A loop phenylalanine stands at one edge of a largely hydrophobic site on the snake toxin/toxin-like domain-containing protein from Elopomorpha, the target of this nanobody. All structures and outcomes here come from computational prediction, and real binding may differ.

Target sequence: MGSFTLTLSVLVISCYVAQALKCYHCPFNTTCDPPEVMECGYLETWCIRIAIHSMNVGGTIQRCAKEAECSGEKHLPQLVEKHCCDTDLCN

Starting nanobody sequence: QVQLVESGGGLVQAGGSLRLSCAASGSTSEILVMGWYRQAPGKQRELVAAIIINGNIIYADSVKGRFTLSRDNAKNTVYLQMNSLKPEDTAVYYCNVFRFNAYWGQGTQVTVSS

In silico complex, binder last:
Amino acid sequence: MGSFTLTLSVLVISCYVAQALKCYHCPFNTTCDPPEVMECGYLETWCIRIAIHSMNVGGTIQRCAKEAECSGEKHLPQLVEKHCCDTDLCN
Amino acid sequence: QVQLVESGGGLVQAGGSLRLSCAASGSTSEILVMGWYRQAPGKQRELVAAIIINGNIIYADSVKGRFTLSRDNAKNTVYLQMNSLKPEDTAVYYCNVFRFNAYWGQGTQVTVSS
């Protein structure tokens, strides 16, 4: 009984410490007021916000993102802004 | 991981027409924006036309009424029909695809002679 109880306690502590990143979630061309909160999945260590700049036909998207979605290309087209961050609800 | 194949550029007399195409392949899920930019010598690259994931199309004011952007969703291909071409339309035309990063074509020259 003591050995079983000890192993359960260790597993619970380990799970409790490893919390997933939380990001706002808003699909493109949707009014999100307020946006929903989503827990990120495996390897999604970033929050991302992408904005398409056009007066009446643009919009934004907010979601969890993987490293490859946030690193890399810096030659963005004029229509697009992209912002990545790695703290809860930072998008 | 998006590959772009551009075609359709060339030399044309003023008043003429050209049709550009750009096919995207590879990791093409969730393309947010797809379209065309152009760059004339000594000028900044400027938007010509783009289609957004919701189907809305944006045109530069200088091409409205003369250029038509269309998309074949099954082929991830956009077409730019350029009518009533003017010498000031002379530029290198670049296909652009945006998912979460931007992908650019190599460019195709369009030259409109007087």
């Amino acid at each position: 009984m003591g050995s079983f109880t000890l192993t359960l306690s260790v597993l619970v502590i380990s799970c409790y410490v490893a919390q997933a990143l939380k990001c706002y979630h808003c699909p493109f061309n949707t009014t999100c007021d307020p946006p929903e909160v989503m827990e990120c999945g495996y390897l999604e260590t970033w929050c991302i916000r992408i904005a398409i700049h056009s007066m009446n036909v643009g919009g934004t998207i907010q979601r969890c993102a993987k490293e490859a979605e946030c690193s890399g290309e810096k030659h963005l087209p004029q229509l697009v802004e992209k912002h990545c961050c790695d703290t809860d609800l930072c998008n | 991981q998006v590959q772009l194949v551009e075609s359709g550029g060339g030399l044309v007399q003023a008043g003429g027409s050209l049709r550009l195409s750009c096919a995207a392949s590879g990791s093409t899920s969730e393309i947010l924006v797809m379209g065309w930019y152009r760059q004339a010598p000594g000028k900044q690259r400027e938007l010509v036309a783009a289609i957004i994931i919701n189907g809305n199309i944006i045109y530069a004011d200088s091409v409205k009424g003369r250029f038509t952007l269309s998309r074949d969703n099954a082929k991830n291909t956009v077409y730019l029909q350029m009518n009533s071409l003017k010498p000031e339309d002379t530029a290198v035309y670049y296909c652009n695809v945006f998912r979460f990063n931007a992908y650019w074509g190599q460019g195709t020259q369009v030259t409109v002679s007087s």

Numbering is sequential along each chain rather than by an antibody scheme, and all mutations are in the binder. Initially, CDR2 lay against target F28 and V57, CDR1 met the strand residues I50, I52 and I61, and CDR3 and the framework flanked the target's H75–L79 loop.

The mutant I58M/A102K was predicted to be damaging relative to the starting design. In CDR2, methionine kept the isoleucine's contacts with target S54 and L79 but lost V57. In CDR3, lysine replaced a barely engaged alanine and formed a salt bridge with target E73, which apparently did not offset lost packing, including that of binder V33 on target I52.

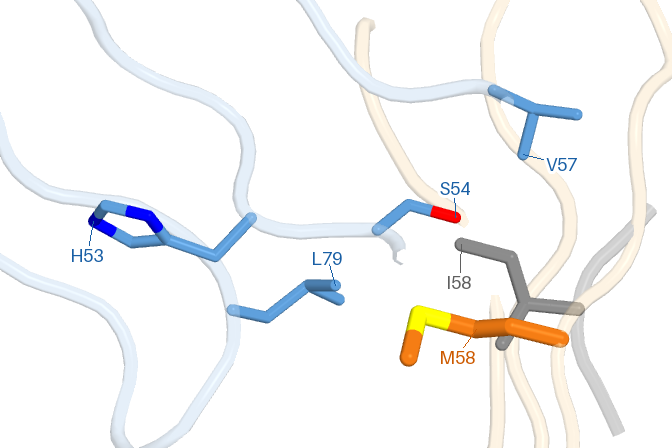
I58M beside target S54, V57 and L79, with the old side chain gray, the new one orange and target residues blue. In every panel, a dashed line is a polar contact in that particular model; the text counts only contacts that most of the models share.

I52E alone was also predicted to be damaging. This CDR2 isoleucine had packed on target F28, I52 and V57, whereas glutamate reached only M55, and binder N56 and I58 lost V57 too. A carboxylate probably suits this nonpolar patch poorly.

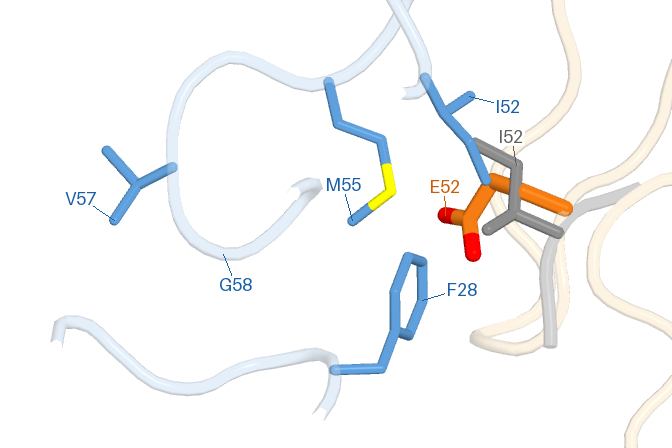
I52E with target F28, I52, M55 and V57.

For N54L/R99L, the prediction was damaging. Leucine 54 in CDR2 kept target F28 and added N29, while position 99 in CDR3 only grazed target I50 before and after. The contacts do not explain the decline.

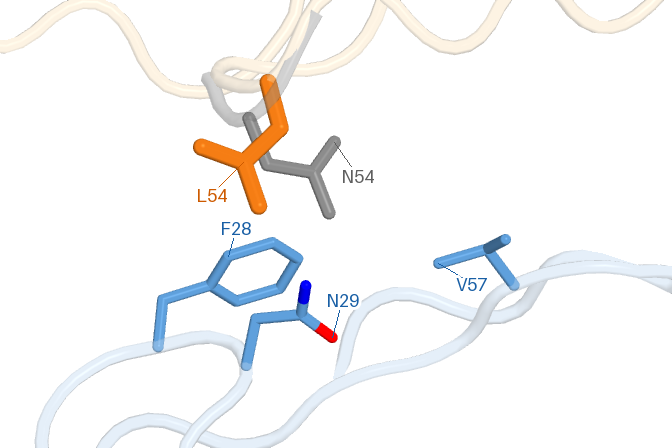
N54L with target F28, N29 and V57.

Combining I52A/I58K/N101S was predicted to be damaging. Alanine 52 left the hydrophobic patch for target M55, lysine 58 lost target V57, and serine 101 in CDR3 gave up the asparagine's hydrogen bond to target K82. Any of these losses could have contributed.

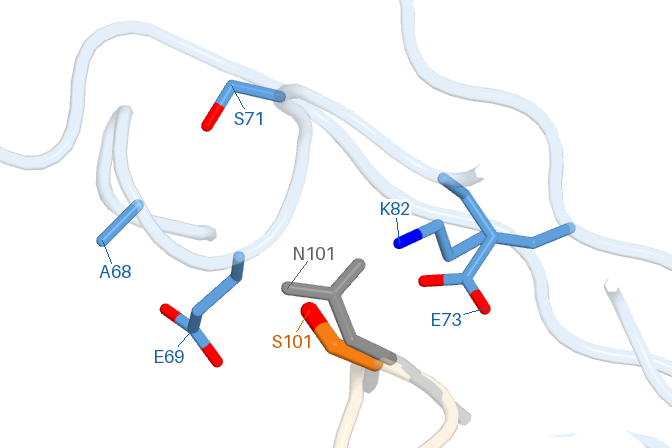
N101S with target A68, E73 and K82.

The mutant F98M/F100H/N101W was predicted to be severely damaging. No reliable binding mode emerged, so new contacts could not be assigned. The changes together rebuilt much of CDR3, where F98 had rested on target I50, L76, P77 and V80.

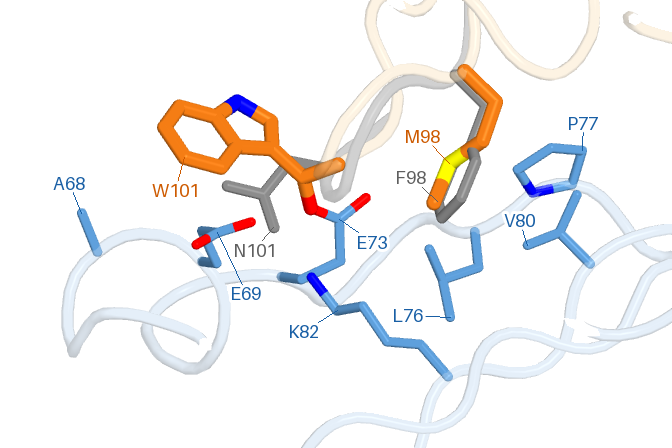
N101W and F98M with target E73, L76, P77, V80 and K82.

F98V/A102N was predicted to be damaging, and the binder's placement was uncertain. Valine may be too short to span the nonpolar surface covered by phenylalanine, although the asparagine's effect could not be separated.

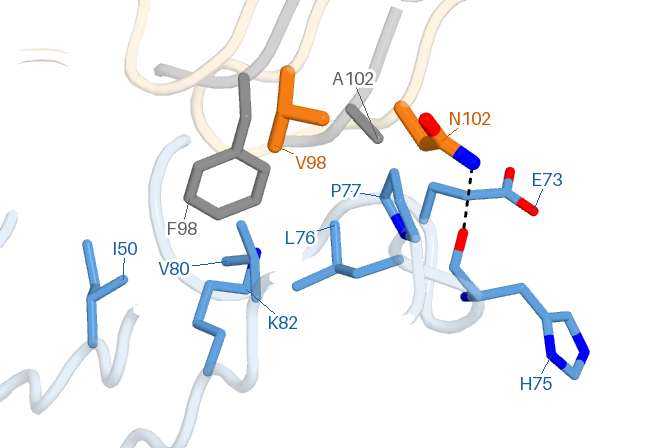
F98V and A102N with target I50, L76, P77 and V80.

The mutant F100G/A102P was predicted to be advantageous and became the best design so far. Glycine gave up packing on target E69 but kept the backbone hydrogen bond to K82. Proline settled against target K74, H75 and L76, and binder N101 gained a hydrogen bond to the backbone of target A68. A flexible glycine and a rigid proline may together have shaped CDR3 more favorably.

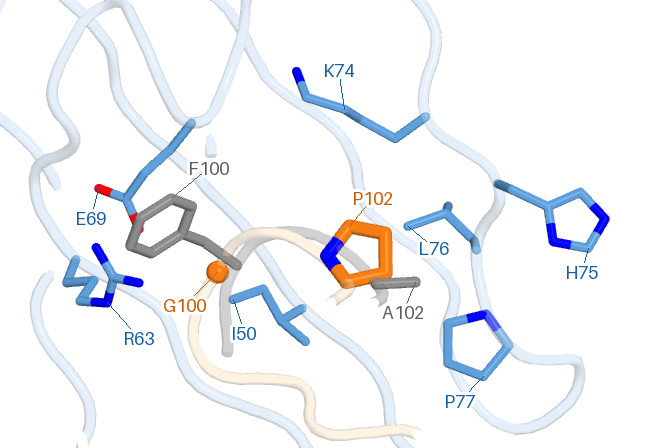
F100G and A102P with target E69, K74, H75 and L76.

On that background, F98L/G100H was predicted to be severely damaging. Leucine retained only target V80 from the phenylalanine's broad footprint. Histidine touched target E69 and binder E30 paired with target R63, but these gains evidently did not compensate.

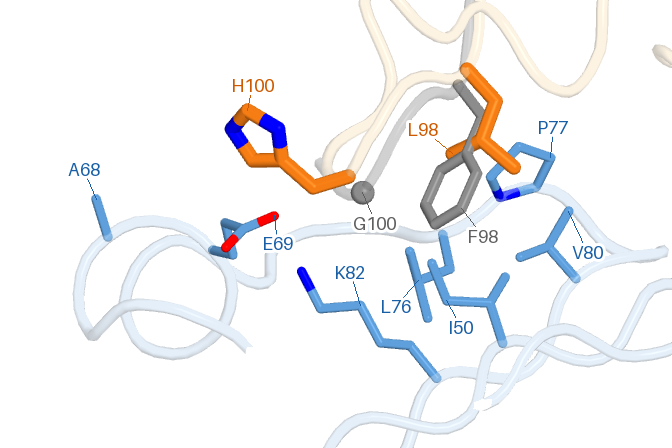
F98L and G100H with target I50, E69, L76, P77 and V80.

N54T/N101V was predicted to be tolerated, with no appreciable change, and was not carried forward. Threonine still packed on target F28. Valine exchanged the hydrogen bonds to target A68 and K82 for packing on E69, suggesting that those bonds were replaceable.

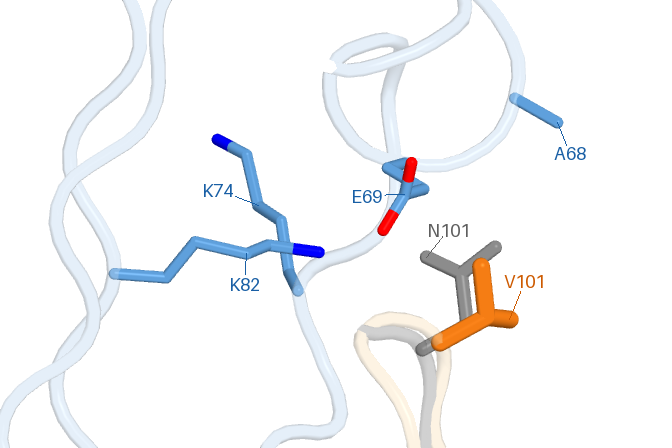
N101V with target A68, E69, K74 and K82.

For I52W/I58F, the predicted effect was severely damaging. The complex could not be modelled with confidence. Both isoleucines had lain against target V57, and aromatic rings may have been too bulky to share that surface.

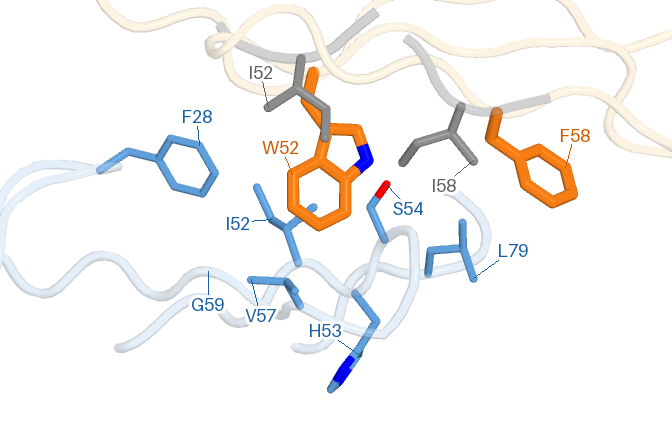
I52W and I58F with target F28, I52, V57 and L79.

The single mutation L32Y was predicted to be advantageous and was adopted. This CDR1 leucine had packed on target I50, while tyrosine covered I50 and I61 and hydrogen-bonded to R63. A ring tipped with a hydroxyl plausibly suits a nonpolar strand surface bordered by arginine.

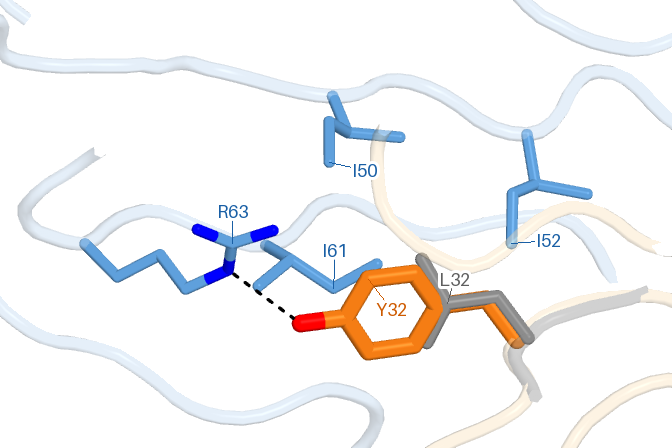
L32Y with target I50, I61 and R63.

Against this new best design so far, I58Y/G100F was predicted to be severely damaging. Tyrosine 58 made no stable contact where isoleucine had met target S54, V57 and L79. The restored phenylalanine packed on target I50, R63 and E69, but binder Y32 lost its hydrogen bond to R63, possibly through competition for the same space.

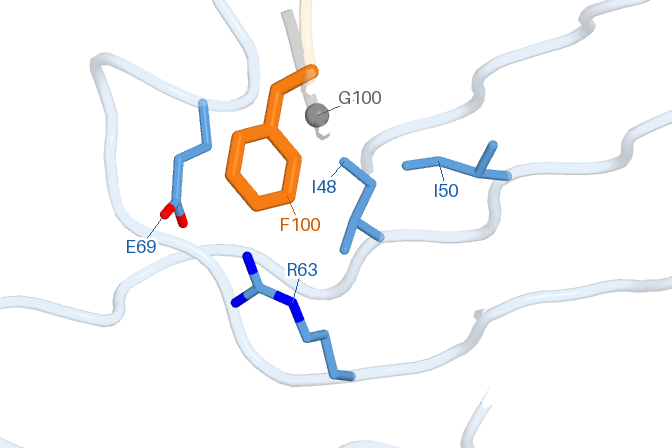
G100F with target I50, R63 and E69.

Y32H/I58L/F98L was predicted to be severely damaging, leaving no trustworthy pose. The mutations altered side chains that had packed on target I50, I61, V57 and V80, across all the CDRs, so none could be singled out.

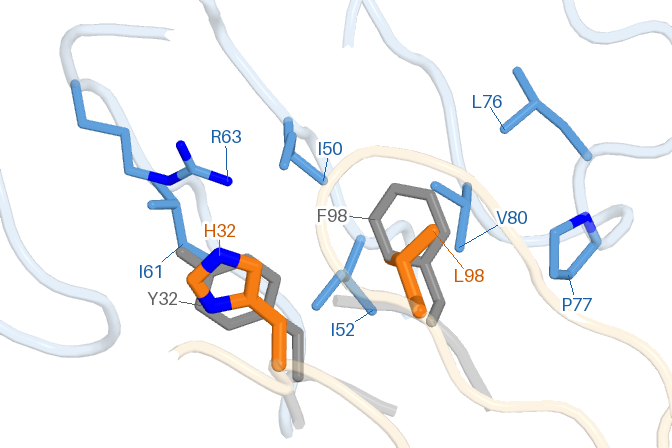
Y32H and F98L with target I50, I61, R63 and V80.

The prediction for Y32F/N54T/N101E was also severely damaging. Phenylalanine packed on target I52 and I61 but lacked the hydroxyl that had bonded to R63. Threonine kept target F28 but not N29, and glutamate lost the asparagine's hydrogen bonds without pairing with target K74 or K82. Since N54T had appeared in a tolerated mutant, the other mutations were the likelier causes.

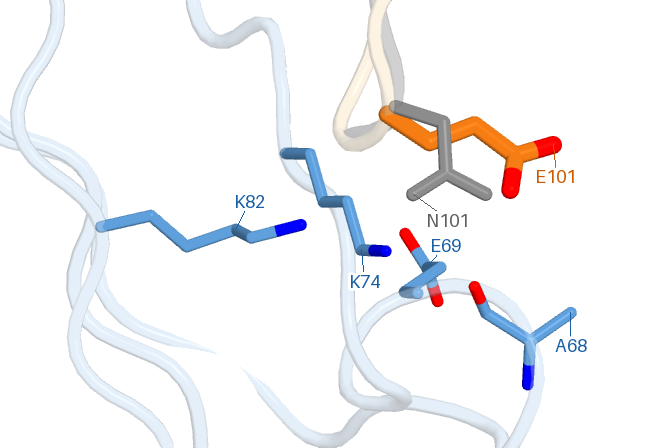
N101E with target A68, E69, K74 and K82.

V33Y/I52L/R99S was predicted to be advantageous, and all these mutations were carried forward. In CDR1, tyrosine 33 extended the valine's contact with target I52 to L79 and V80. Leucine 52 kept target F28 and V57 but not I52, and serine preserved the backbone hydrogen bond from position 99 to target R63. Binder Y37 also gained a hydrogen bond to the backbone of target L79. Wider coverage by tyrosine is a plausible explanation, though it was not tested alone.

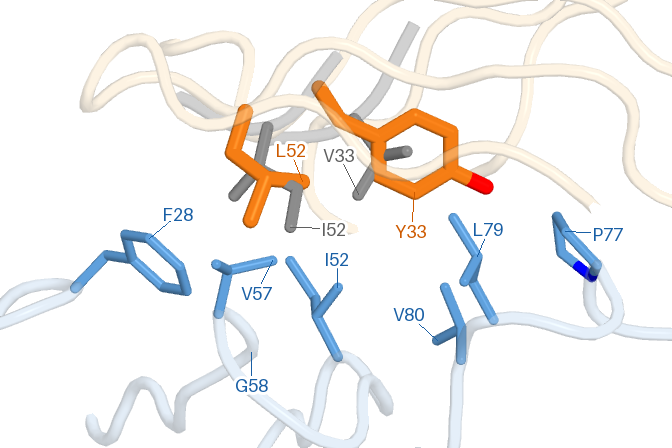
I52L and V33Y with target F28, I52, V57, L79 and V80.

Relative to that design, Y32H/S99T/P102A was predicted to be damaging. Histidine kept target I61 but lost I52 and the hydrogen bond to R63, and binder N101 released target K82. Positions 99 and 102 retained their contacts, pointing tentatively to the shorter ring at position 32.

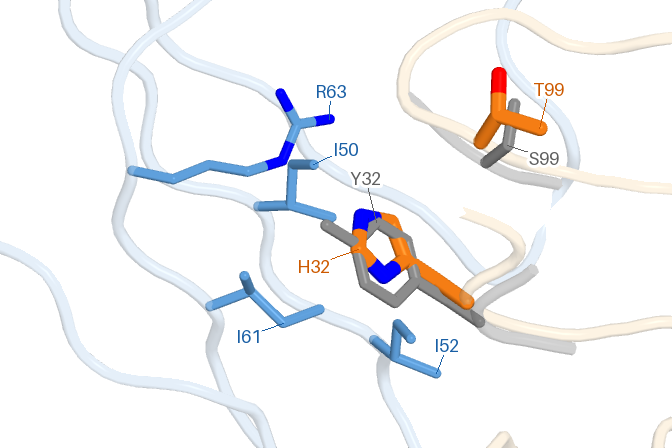
Y32H and S99T with target I52, I61 and R63.

The mutant S99I/G100R/N101D was predicted to be severely damaging. Arginine formed a salt bridge with target E69, and aspartate did so with K74 and K82. However, the arginine also lay near the like-charged target R63, and the backbone hydrogen bonds from positions 99 and 100 disappeared. Charge pairing seemingly could not replace the loop's original fit.

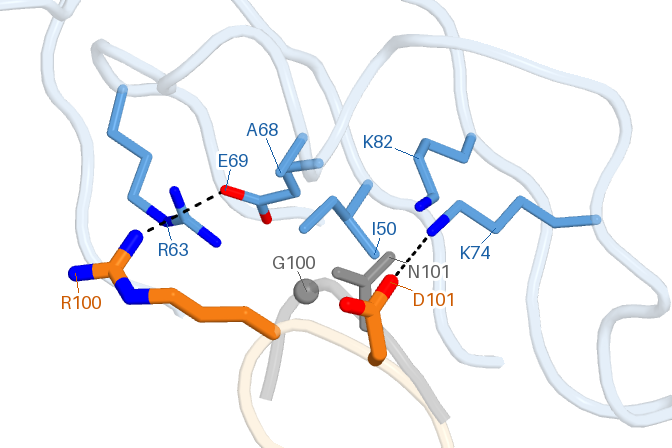
G100R and N101D with target R63, E69, K74 and K82.

G100L by itself was predicted to be severely damaging. Leucine packed on target E69, but the backbone hydrogen bond to K82 was lost, as was that from binder N101 to target A68. Phenylalanine and histidine had kept the K82 bond in other poorer designs, so glycine's benefit more likely lay in its small size or backbone freedom than in that bond alone.

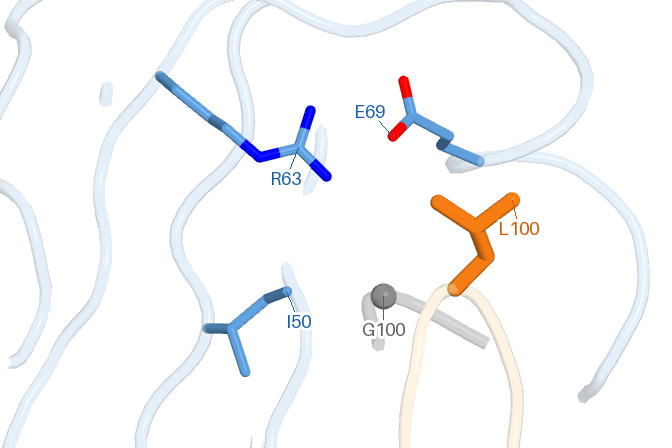
G100L with target I50, R63 and E69.

For Y33D/I53R/F98W, the prediction was severely damaging, and the binder adopted a different pose. Aspartate left target I52, L79 and V80 for H25 and P27, arginine 53 in CDR2 left F28 to pair with E44, and tryptophan moved from I50 and V80 to F28 and I61. Introducing charges at nonpolar contacts may have dislodged the original arrangement.

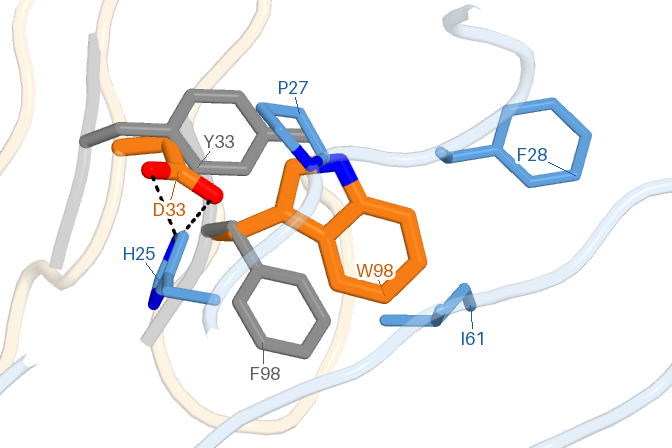
Y33D and F98W, with the old binder laid onto the new pose, beside target H25, P27, F28 and I61.

The best design overall was L32Y/V33Y/I52L/R99S/F100G/A102P, which was predicted to be far better than the start and had a confidently modelled interface.

Final nanobody sequence: QVQLVESGGGLVQAGGSLRLSCAASGSTSEIYYMGWYRQAPGKQRELVAAILINGNIIYADSVKGRFTLSRDNAKNTVYLQMNSLKPEDTAVYYCNVFSGNPYWGQGTQVTVSS

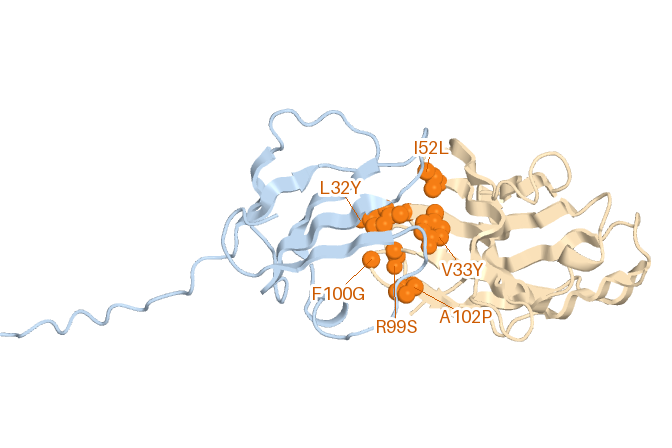
The whole final complex, with the target pale blue, the binder pale orange and side chains that differ from the start as orange spheres.

For this target, the predictions favored aromatic coverage of the central hydrophobic surface: binder Y32 on target I52 and I61 with its hydroxyl at R63, Y33 on I52, L79 and V80, and F98 on I50 and V80. Toward target F28 and V57, they favored medium aliphatic side chains, namely leucine or isoleucine at binder position 52 and isoleucine at 58. In CDR3, they favored glycine at 100, accompanied by proline at 102, with backbone hydrogen bonds to target R63 and K82. Framework Y37, L47 and W104 held the target's P77–L79 segment, while positions 54 and 101 allowed some variation.

The predictions argued against a negative charge at position 52, aromatic bulk at 52 and 58, and any of the tested replacements for Y32, I58, F98 or G100, although most were tried only in combination. New salt bridges did not rescue any mutant that had lost packing or backbone hydrogen bonds.